# Substitutions in a nanobody against a cysteine desulfurase

The target was a cysteine desulfurase from Lactobacillaceae, or possibly one domain of it.

Target sequence: MEKNQAQVLGDNDIYEINPDVKKYSLLDAGFVEGRNDHFKLQRPISGTSPYDARYLLKITISEGFSHLKMAITDKSGLHNLNIYKGKDTKSEIDDYKFMMNFLQEKNIVIKK

Starting nanobody, numbered sequentially along the chain: DVQLVESGGGLVQPGGSLRLSCVASGFIFALDSLGWVRQAPGKGLEWVSDISLSGRTAYADSVKGRFAISRDNAKNTLYLQMNRLKPEDTAVYYCARHSWPKVGGEWVPLTIAGQGTQVTVSS

The two are predicted to dock like this:
């Protein structure tokens, strides 16, 4: 998989950094600029209730917009999980796809 | 910088209807789950309803079938349609958003930032 591409566990969709991505678009979409030119997005995947969010979506864009990392994790952010194999996770999958569509609309990523 | 401005409250007879609005700024509205909480005189905050970023809704048992939450992401506005109002619905209504953890997985409940809007249901 190319360095500018990523895929979360169990997802058939592969995402790529939009070659036209702009810093202001990352910031407007909620990415936070960190050290070493890293831009990170971390958002709960709410599922059936915002109080019960079981998963986090984590996205990192770095190396001058050339490196993409993506993961869905547990609430701690430490353990990668496959939401497609989780119990009753249709709502979480819908939310994840909604978030990815939002990032595509903001010209941050492209679905391959 | 988060601002939540509630409006649409008022005095209404039992059985009446009101539509509450909440105009938001200072965060990415489209990516947040949002909700309504209320506070009756002398009581704590009570969760009323929420709506996820993809549009899924949930309601407290006391309002199911009477209240409808909706959102308009183009206008950064959250709504609550309240029908068949009862005296026990009398409260200050606040819109709320989920707070995001900074780093790690610690969740925070729905948070309010506005002054709320008063709903009074009186026979």
């Amino acid at each position: 998989m190319e360095k500018n591409q990523a895929q979360v566990l169990g997802d058939n969709d592969i995402y790529e950094i939009n070659p036209d991505v702009k810093k202001y678009s990352l910031l407007d979409a909620g990415f936070v600029e960190g050290r070493n030119d890293h831009f990170k997005l971390q958002r709960p995947i709410s599922g059936t209730s915002p109080y019960d969010a079981r998963y986090l979506l984590k996205i990192t864009i770095s190396e001058g917009f050339s490196h993409l990392k993506m993961a869905i994790t547990d609430k701690s952010g430490l353990h990668n999980l496959n939401i497609y194999k989780g119990k009753d996770t249709k709502s979480e999958i819908d939310d994840y796809k909604f978030m990815m569509n939002f990032l595509q609309e903001k010209n941050i990523v492209i679905k391959k | 910088d988060v601002q939540l401005v509630e409006s649409g409250g008022g005095l209404v007879q039992p059985g009446g209807s009101l539509r509450l609005s909440c105009v938001a700024s200072g965060f990415i509205f489209a990516l947040d789950s949002l909700g309504w909480v209320r506070q009756a005189p002398g009581k704590g905050l009570e969760w009323v309803s929420d709506i996820s970023l993809s549009g899924r809704t949930a309601y407290a048992d006391s309002v199911k079938g009477r209240f409808a939450i909706s959102r308009d992401n183009a206008k950064n506005t959250l709504y609550l349609q309240m029908n068949r109002l009862k005296p026990e619905d009398t409260a200050v209504y606040y819109c709320a958003r989920h707070s995001w953890p900074k780093v790690g997985g610690e969740w925070v409940p729905l948070t309010i930032a506005g002054q709320g809007t008063q709903v009074t249901v009186s026979s």

All structures and outcomes were computational predictions, and none came from an experiment.

1. The substitution A58E, just beyond the binder's second complementarity-determining region (CDR2), was expected to leave affinity about the same. It replaced a methyl group with a longer, acidic side chain. Neither design could be placed reliably on the target, so no contacts could be compared, and the starting design remained the running best.

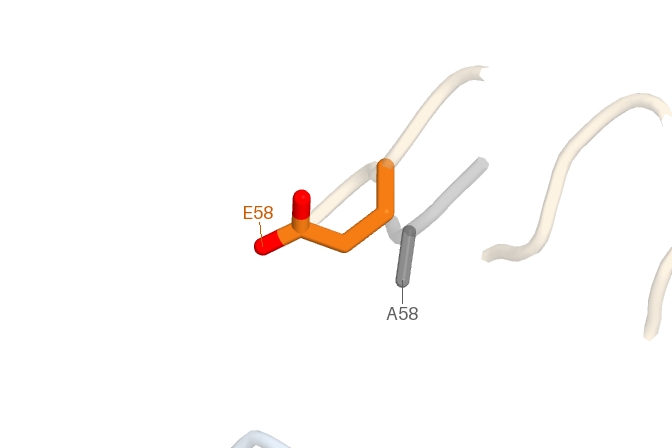
The A58E site, with the old side chain in gray and the new one in orange; target residues, blue in close-ups, are too distant to appear here. Only one of the repeated predictions is pictured each time, with dashes for its possible hydrogen bonds; a bond that most other predictions lack is treated as absent in the text.

2. With G104R, in CDR3, little change in affinity was predicted. A flexible glycine gave way to a long, positively charged side chain, but Arg104 found no consistent partner on the target. The substitution was not kept.

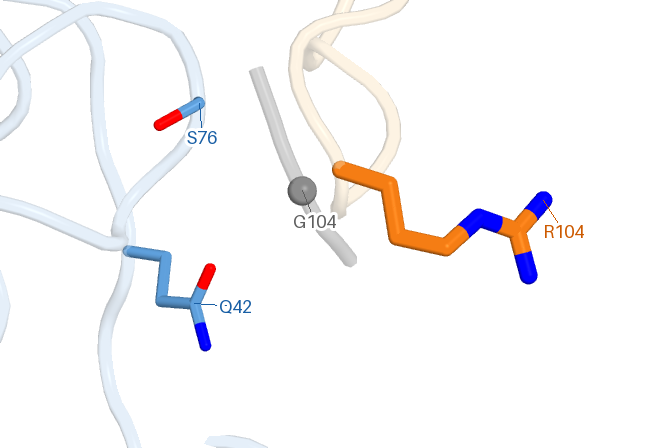
G104R, shown with target Gln42 and Ser76.

3. Combining L31V in CDR1 with P101L and W107Y in CDR3 was expected to reduce affinity. Two side chains became smaller, and the loop lost a proline's backbone constraint. The binding mode was uncertain both before and after, so contacts could not explain the decline. All three were discarded.

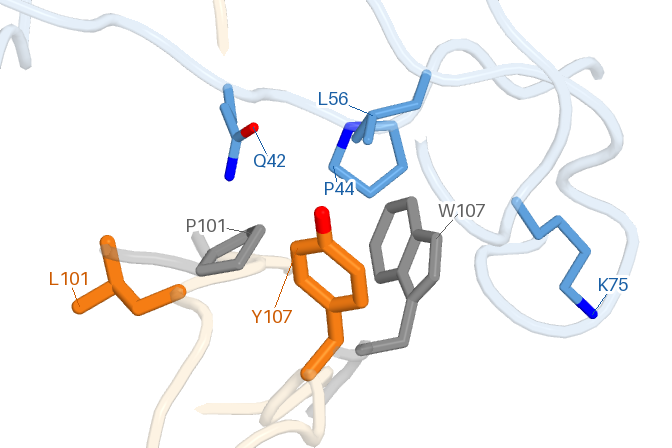
W107Y and P101L with target Gln42, Pro44, Leu56 and Lys75, the old binder superimposed on the new pose.

4. The CDR1 substitution I28V was expected to enhance affinity, and this variant became the running best. The nanobody now adopted a defined pose, with Val28 resting against Ala29 and Phe102, both in target helices. Valine is branched and hydrophobic like isoleucine but one carbon smaller, and it may have fitted this nonpolar patch more easily.

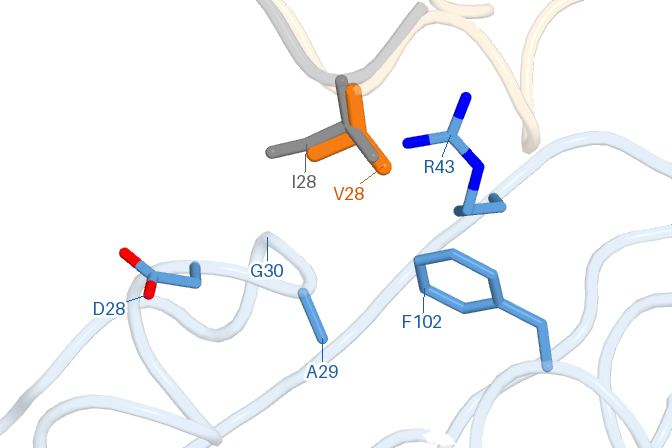
I28V among target Asp28, Ala29, Gly30, Arg43 and Phe102.

5. Predicted affinity fell when R56S in CDR2 was combined with A58E and with P109A in CDR3. Binder Arg56 had lain against target Ser91 and hydrogen-bonded to it, whereas Ser56 only grazed target Thr48. Glu58 also brushed Thr48, and Ala109 retained the proline's contact with target Tyr51. No single substitution could be blamed, and the set was dropped.

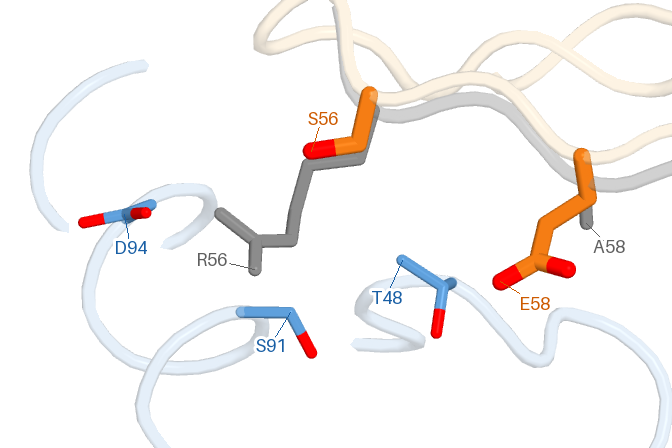
R56S and A58E, with target Thr48, Ser91 and Asp94.

6. Together, L31F, D32N and R56T were expected to reduce affinity greatly. In the running best, Leu31 lay against target Arg43, Met99 and Phe102 and made a backbone hydrogen bond to Arg43, while binder Asp32 formed a salt bridge with the same arginine. The variant had no reliable pose and was rejected. Crowding by phenylalanine, removal of the negative charge and loss of the Arg56 contact could each have contributed.

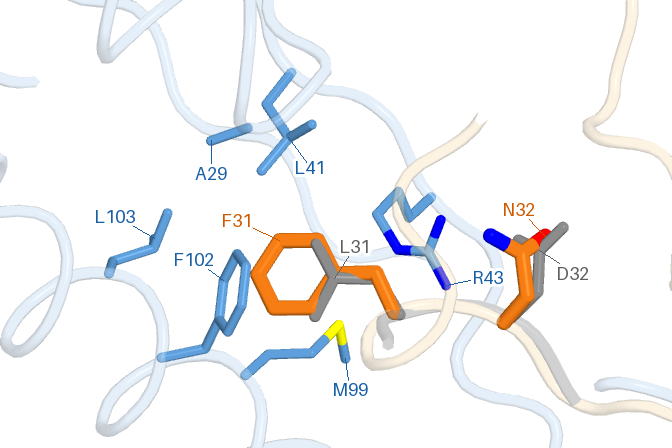
L31F and D32N, with target residues including Arg43, Met99 and Phe102.

7. A large drop in predicted affinity followed S52R, in CDR2. The small serine had made only glancing contact with target Gly47 and Asp95. Although arginine might in principle pair with that aspartate, the variant lost its defined pose, suggesting too little room for a long side chain. Ser52 was retained.

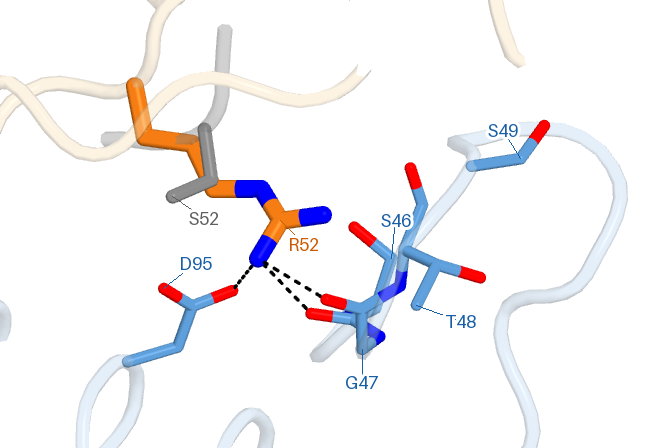
S52R beside target Ser46, Gly47, Thr48, Ser49 and Asp95.

8. On its own, R56S was expected to leave affinity essentially unchanged, and it was not adopted. The hydrogen bond to target Ser91 disappeared, leaving faint contact with that residue and Thr48. Elsewhere, binder Ser54 gained a backbone hydrogen bond to target Asp95, while binder Trp107 lost contact with target Tyr51 and Ala53. The arginine thus appeared dispensable, and the decline in trial 5 probably involved the accompanying substitutions.

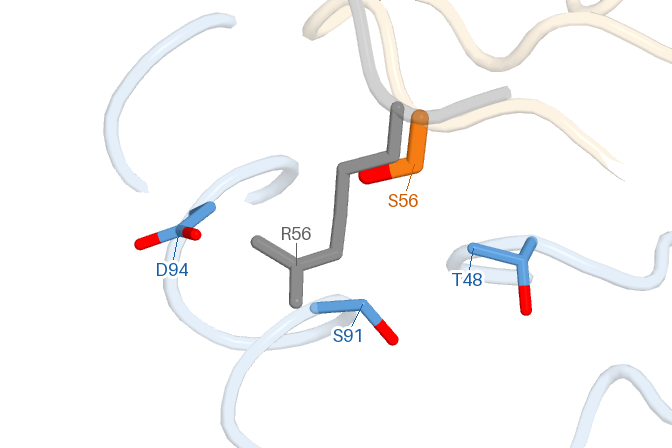
R56S, with target Thr48, Ser91 and Asp94.

9. At the same position, R56Y was expected to enhance affinity and was carried forward. Where arginine had engaged only target Ser91, tyrosine lay against Thr48, Ser91 and Asp94 and hydrogen-bonded to Asp94. A broad ring with a polar tip plausibly suited this helical surface. Binder Ser52 and Ser54 also gained hydrogen bonds to target Asp95. These gains apparently outweighed some lost CDR3 packing and the approach of binder Arg97 to the similarly charged target Arg43.

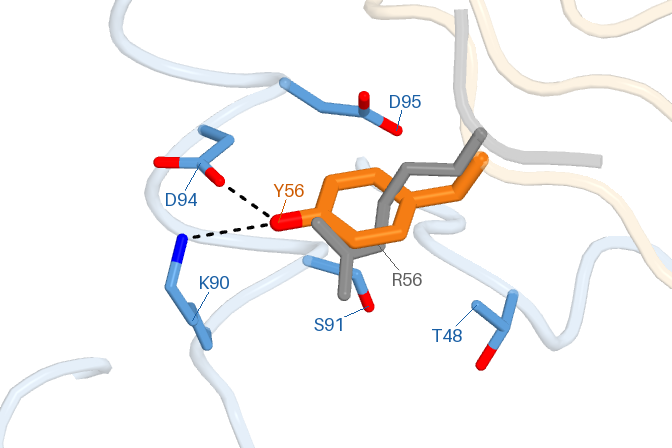
R56Y among target Thr48, Lys90, Ser91, Asp94 and Asp95.

10. Introducing T57Y and A58E at the end of CDR2, with L110G in CDR3, enhanced predicted affinity and gave the new running best. Tyr57, like the threonine, had no stable target contact, while Glu58 settled against target Thr48, which alanine had scarcely reached. Gly110 gave up most of the leucine's contact with target Tyr51, but binder Pro109 now lay against that ring. The unfavorable proximity of binder Arg97 to target Arg43 also disappeared. The benefit could not be assigned to any one substitution.

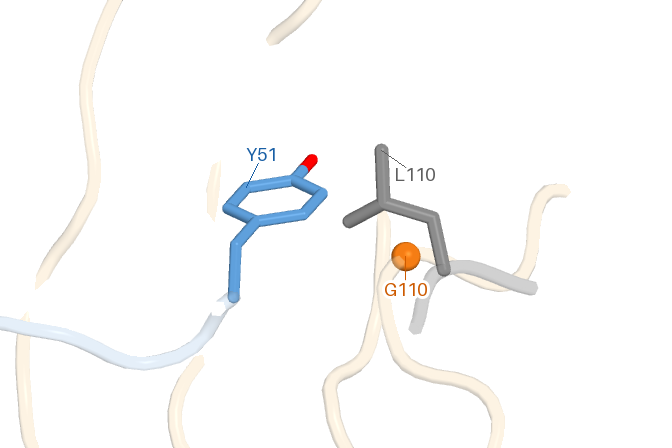
L110G, shown with target Tyr51.

11. The combination of V28I, Y56R and the CDR3 substitution W100Y was expected to reduce affinity sharply. It reversed two earlier gains and also replaced Trp100, which had contacted target Pro44, Pro50, Tyr51 and Ala53 and hydrogen-bonded to the Pro50 backbone. No dependable pose remained, and the variant was discarded. Because the reversions alone might have caused the loss, the effect of W100Y was unresolved.

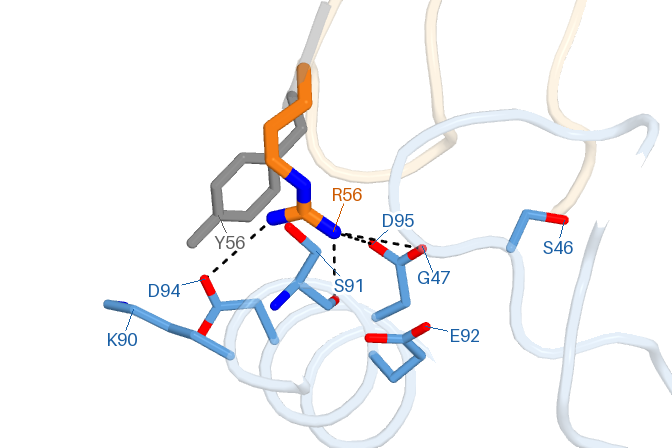
Y56R, with target residues including Lys90, Ser91, Asp94 and Asp95.

12. In CDR1, D32S greatly reduced predicted affinity and was not kept. The salt bridge to Arg43, on a target strand, gave way to marginal contact from the short, neutral serine. A new hydrogen bond between binder Tyr56 and target Lys90 did not compensate, which suggested that the charge pair was a major anchor.

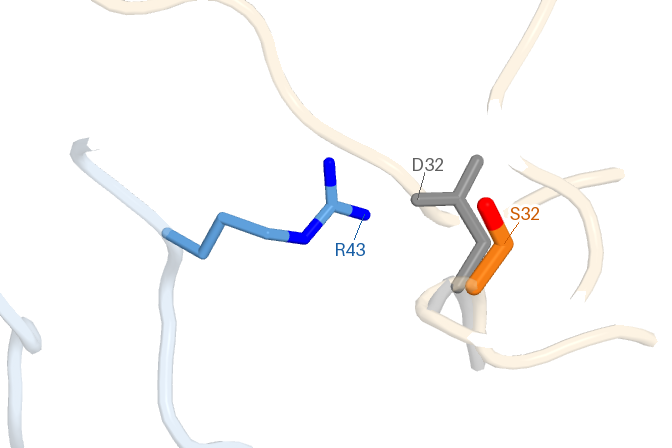
D32S, shown with target Arg43.

13. The bulkier substitution D32W was likewise expected to reduce affinity greatly. Tryptophan rested against target Arg43 but could not form the salt bridge, and binder Leu31 lost its packing against that arginine. Since both a small and a large neutral residue fared poorly, the negative charge was probably what mattered. Asp32 stayed.

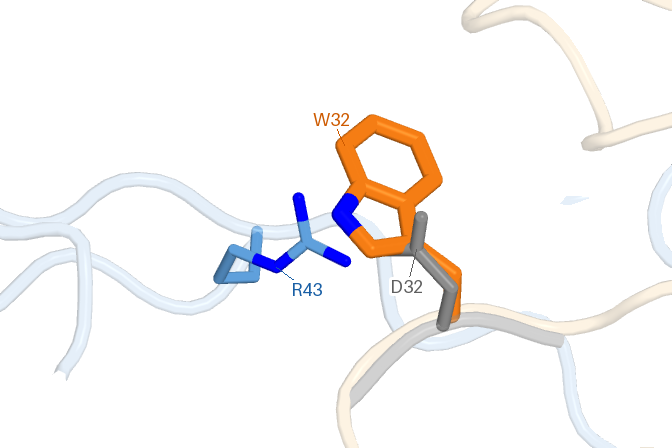
D32W, shown with target Arg43.

14. Removing a single hydroxyl group through Y56F produced a large fall in predicted affinity. Phenylalanine preserved the ring contacts with target Thr48, Ser91 and Asp94, and binder Leu31 even gained contact with target Phe98, but the hydrogen bond to Asp94 was gone. That bond, also absent with arginine and serine, therefore seemed central to the advantage of Tyr56, which was retained.

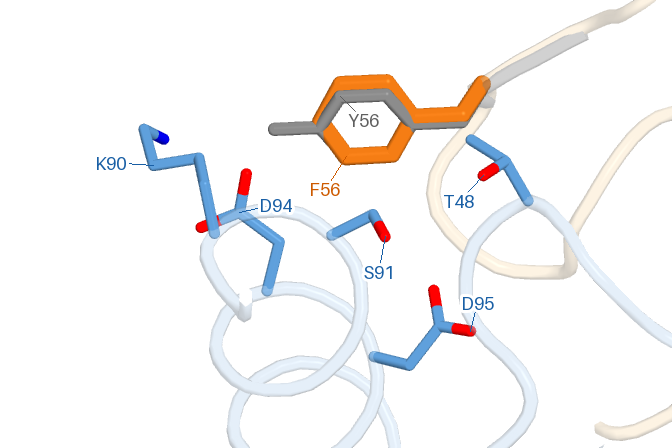
Y56F among target Thr48, Lys90, Ser91, Asp94 and Asp95.

15. V28Y, S54W and W100Y, one in each CDR, were jointly expected to reduce affinity severely. Binder Ser54 had nestled against target Asp94, Asp95 and Phe98, hydrogen-bonding to Asp95 through both backbone and side chain. The variant could not be positioned with confidence and was rejected. Large rings at positions 28 and 54 may have crowded the target helices, and the Trp100 contacts may have suffered, but these effects were not separable.

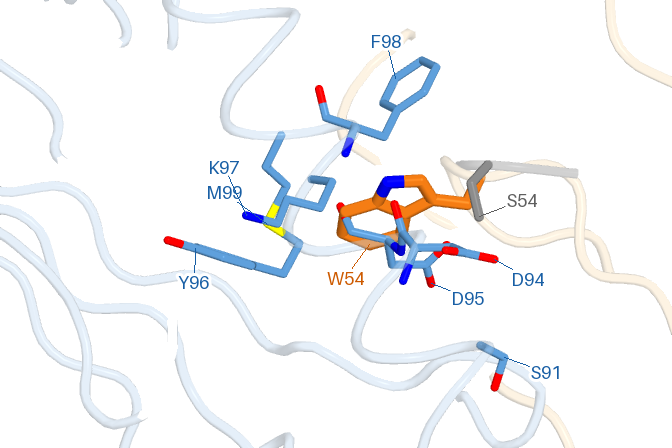
S54W with target residues including Asp94, Asp95 and Phe98, the variant superimposed on the earlier design's pose.

16. For S52D, a large reduction in affinity was predicted. In the running best, Ser52 sat against target Gly47 and hydrogen-bonded to target Asp95. Aspartate replaced a hydrogen-bond donor with a negative charge that Asp95 would probably repel, and the pose became uncertain. Taken with S52R, this suggested a site suited to a small, neutral donor, and serine was kept.

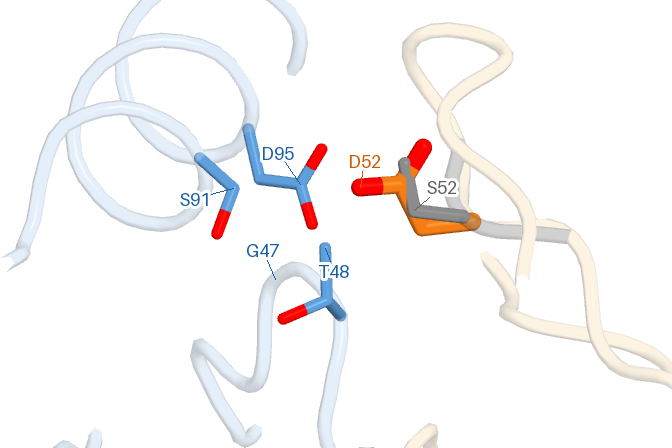
S52D with target Gly47, Thr48, Ser91 and Asp95, the variant superimposed on the earlier design's pose.

The best design overall came from trial 10 and carried I28V, R56Y, T57Y, A58E and L110G. It was expected to bind far more strongly than the starting nanobody, although confidence in its modelled interface was only moderate.

Final sequence: DVQLVESGGGLVQPGGSLRLSCVASGFVFALDSLGWVRQAPGKGLEWVSDISLSGYYEYADSVKGRFAISRDNAKNTLYLQMNRLKPEDTAVYYCARHSWPKVGGEWVPGTIAGQGTQVTVSS

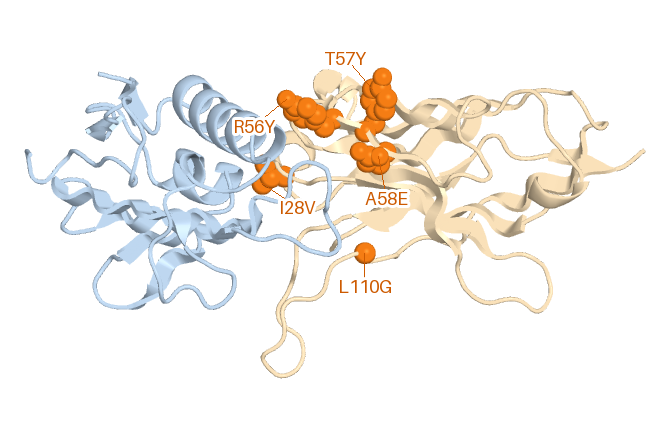
The final complex, with the target in pale blue, the binder in pale orange and the side chains that differ from the start as orange spheres.

The predictions favored a binder that engaged this target through all three CDRs. In CDR1, they favored a negative charge at position 32 opposite target Arg43 and a compact hydrophobic valine at 28 against target Ala29 and Phe102, with Leu31 packed alongside. In CDR2, they favored hydroxyl donors facing the target's acidic helix: tyrosine at 56 for Asp94 and a small serine at 52 for Asp95. Binder Ser54 also bonded to Asp95, and binder Leu53 covered target Phe98 and Met99. Around target Pro50 and Tyr51, the binder supplied the rings of Trp47, His98, Trp100 and Pro109, although these, like positions 31, 53 and 54, were never varied alone. The changes to avoid, according to the predictions, were neutralizing position 32, removing the tyrosine hydroxyl at 56, and placing a bulky or charged side chain at 52.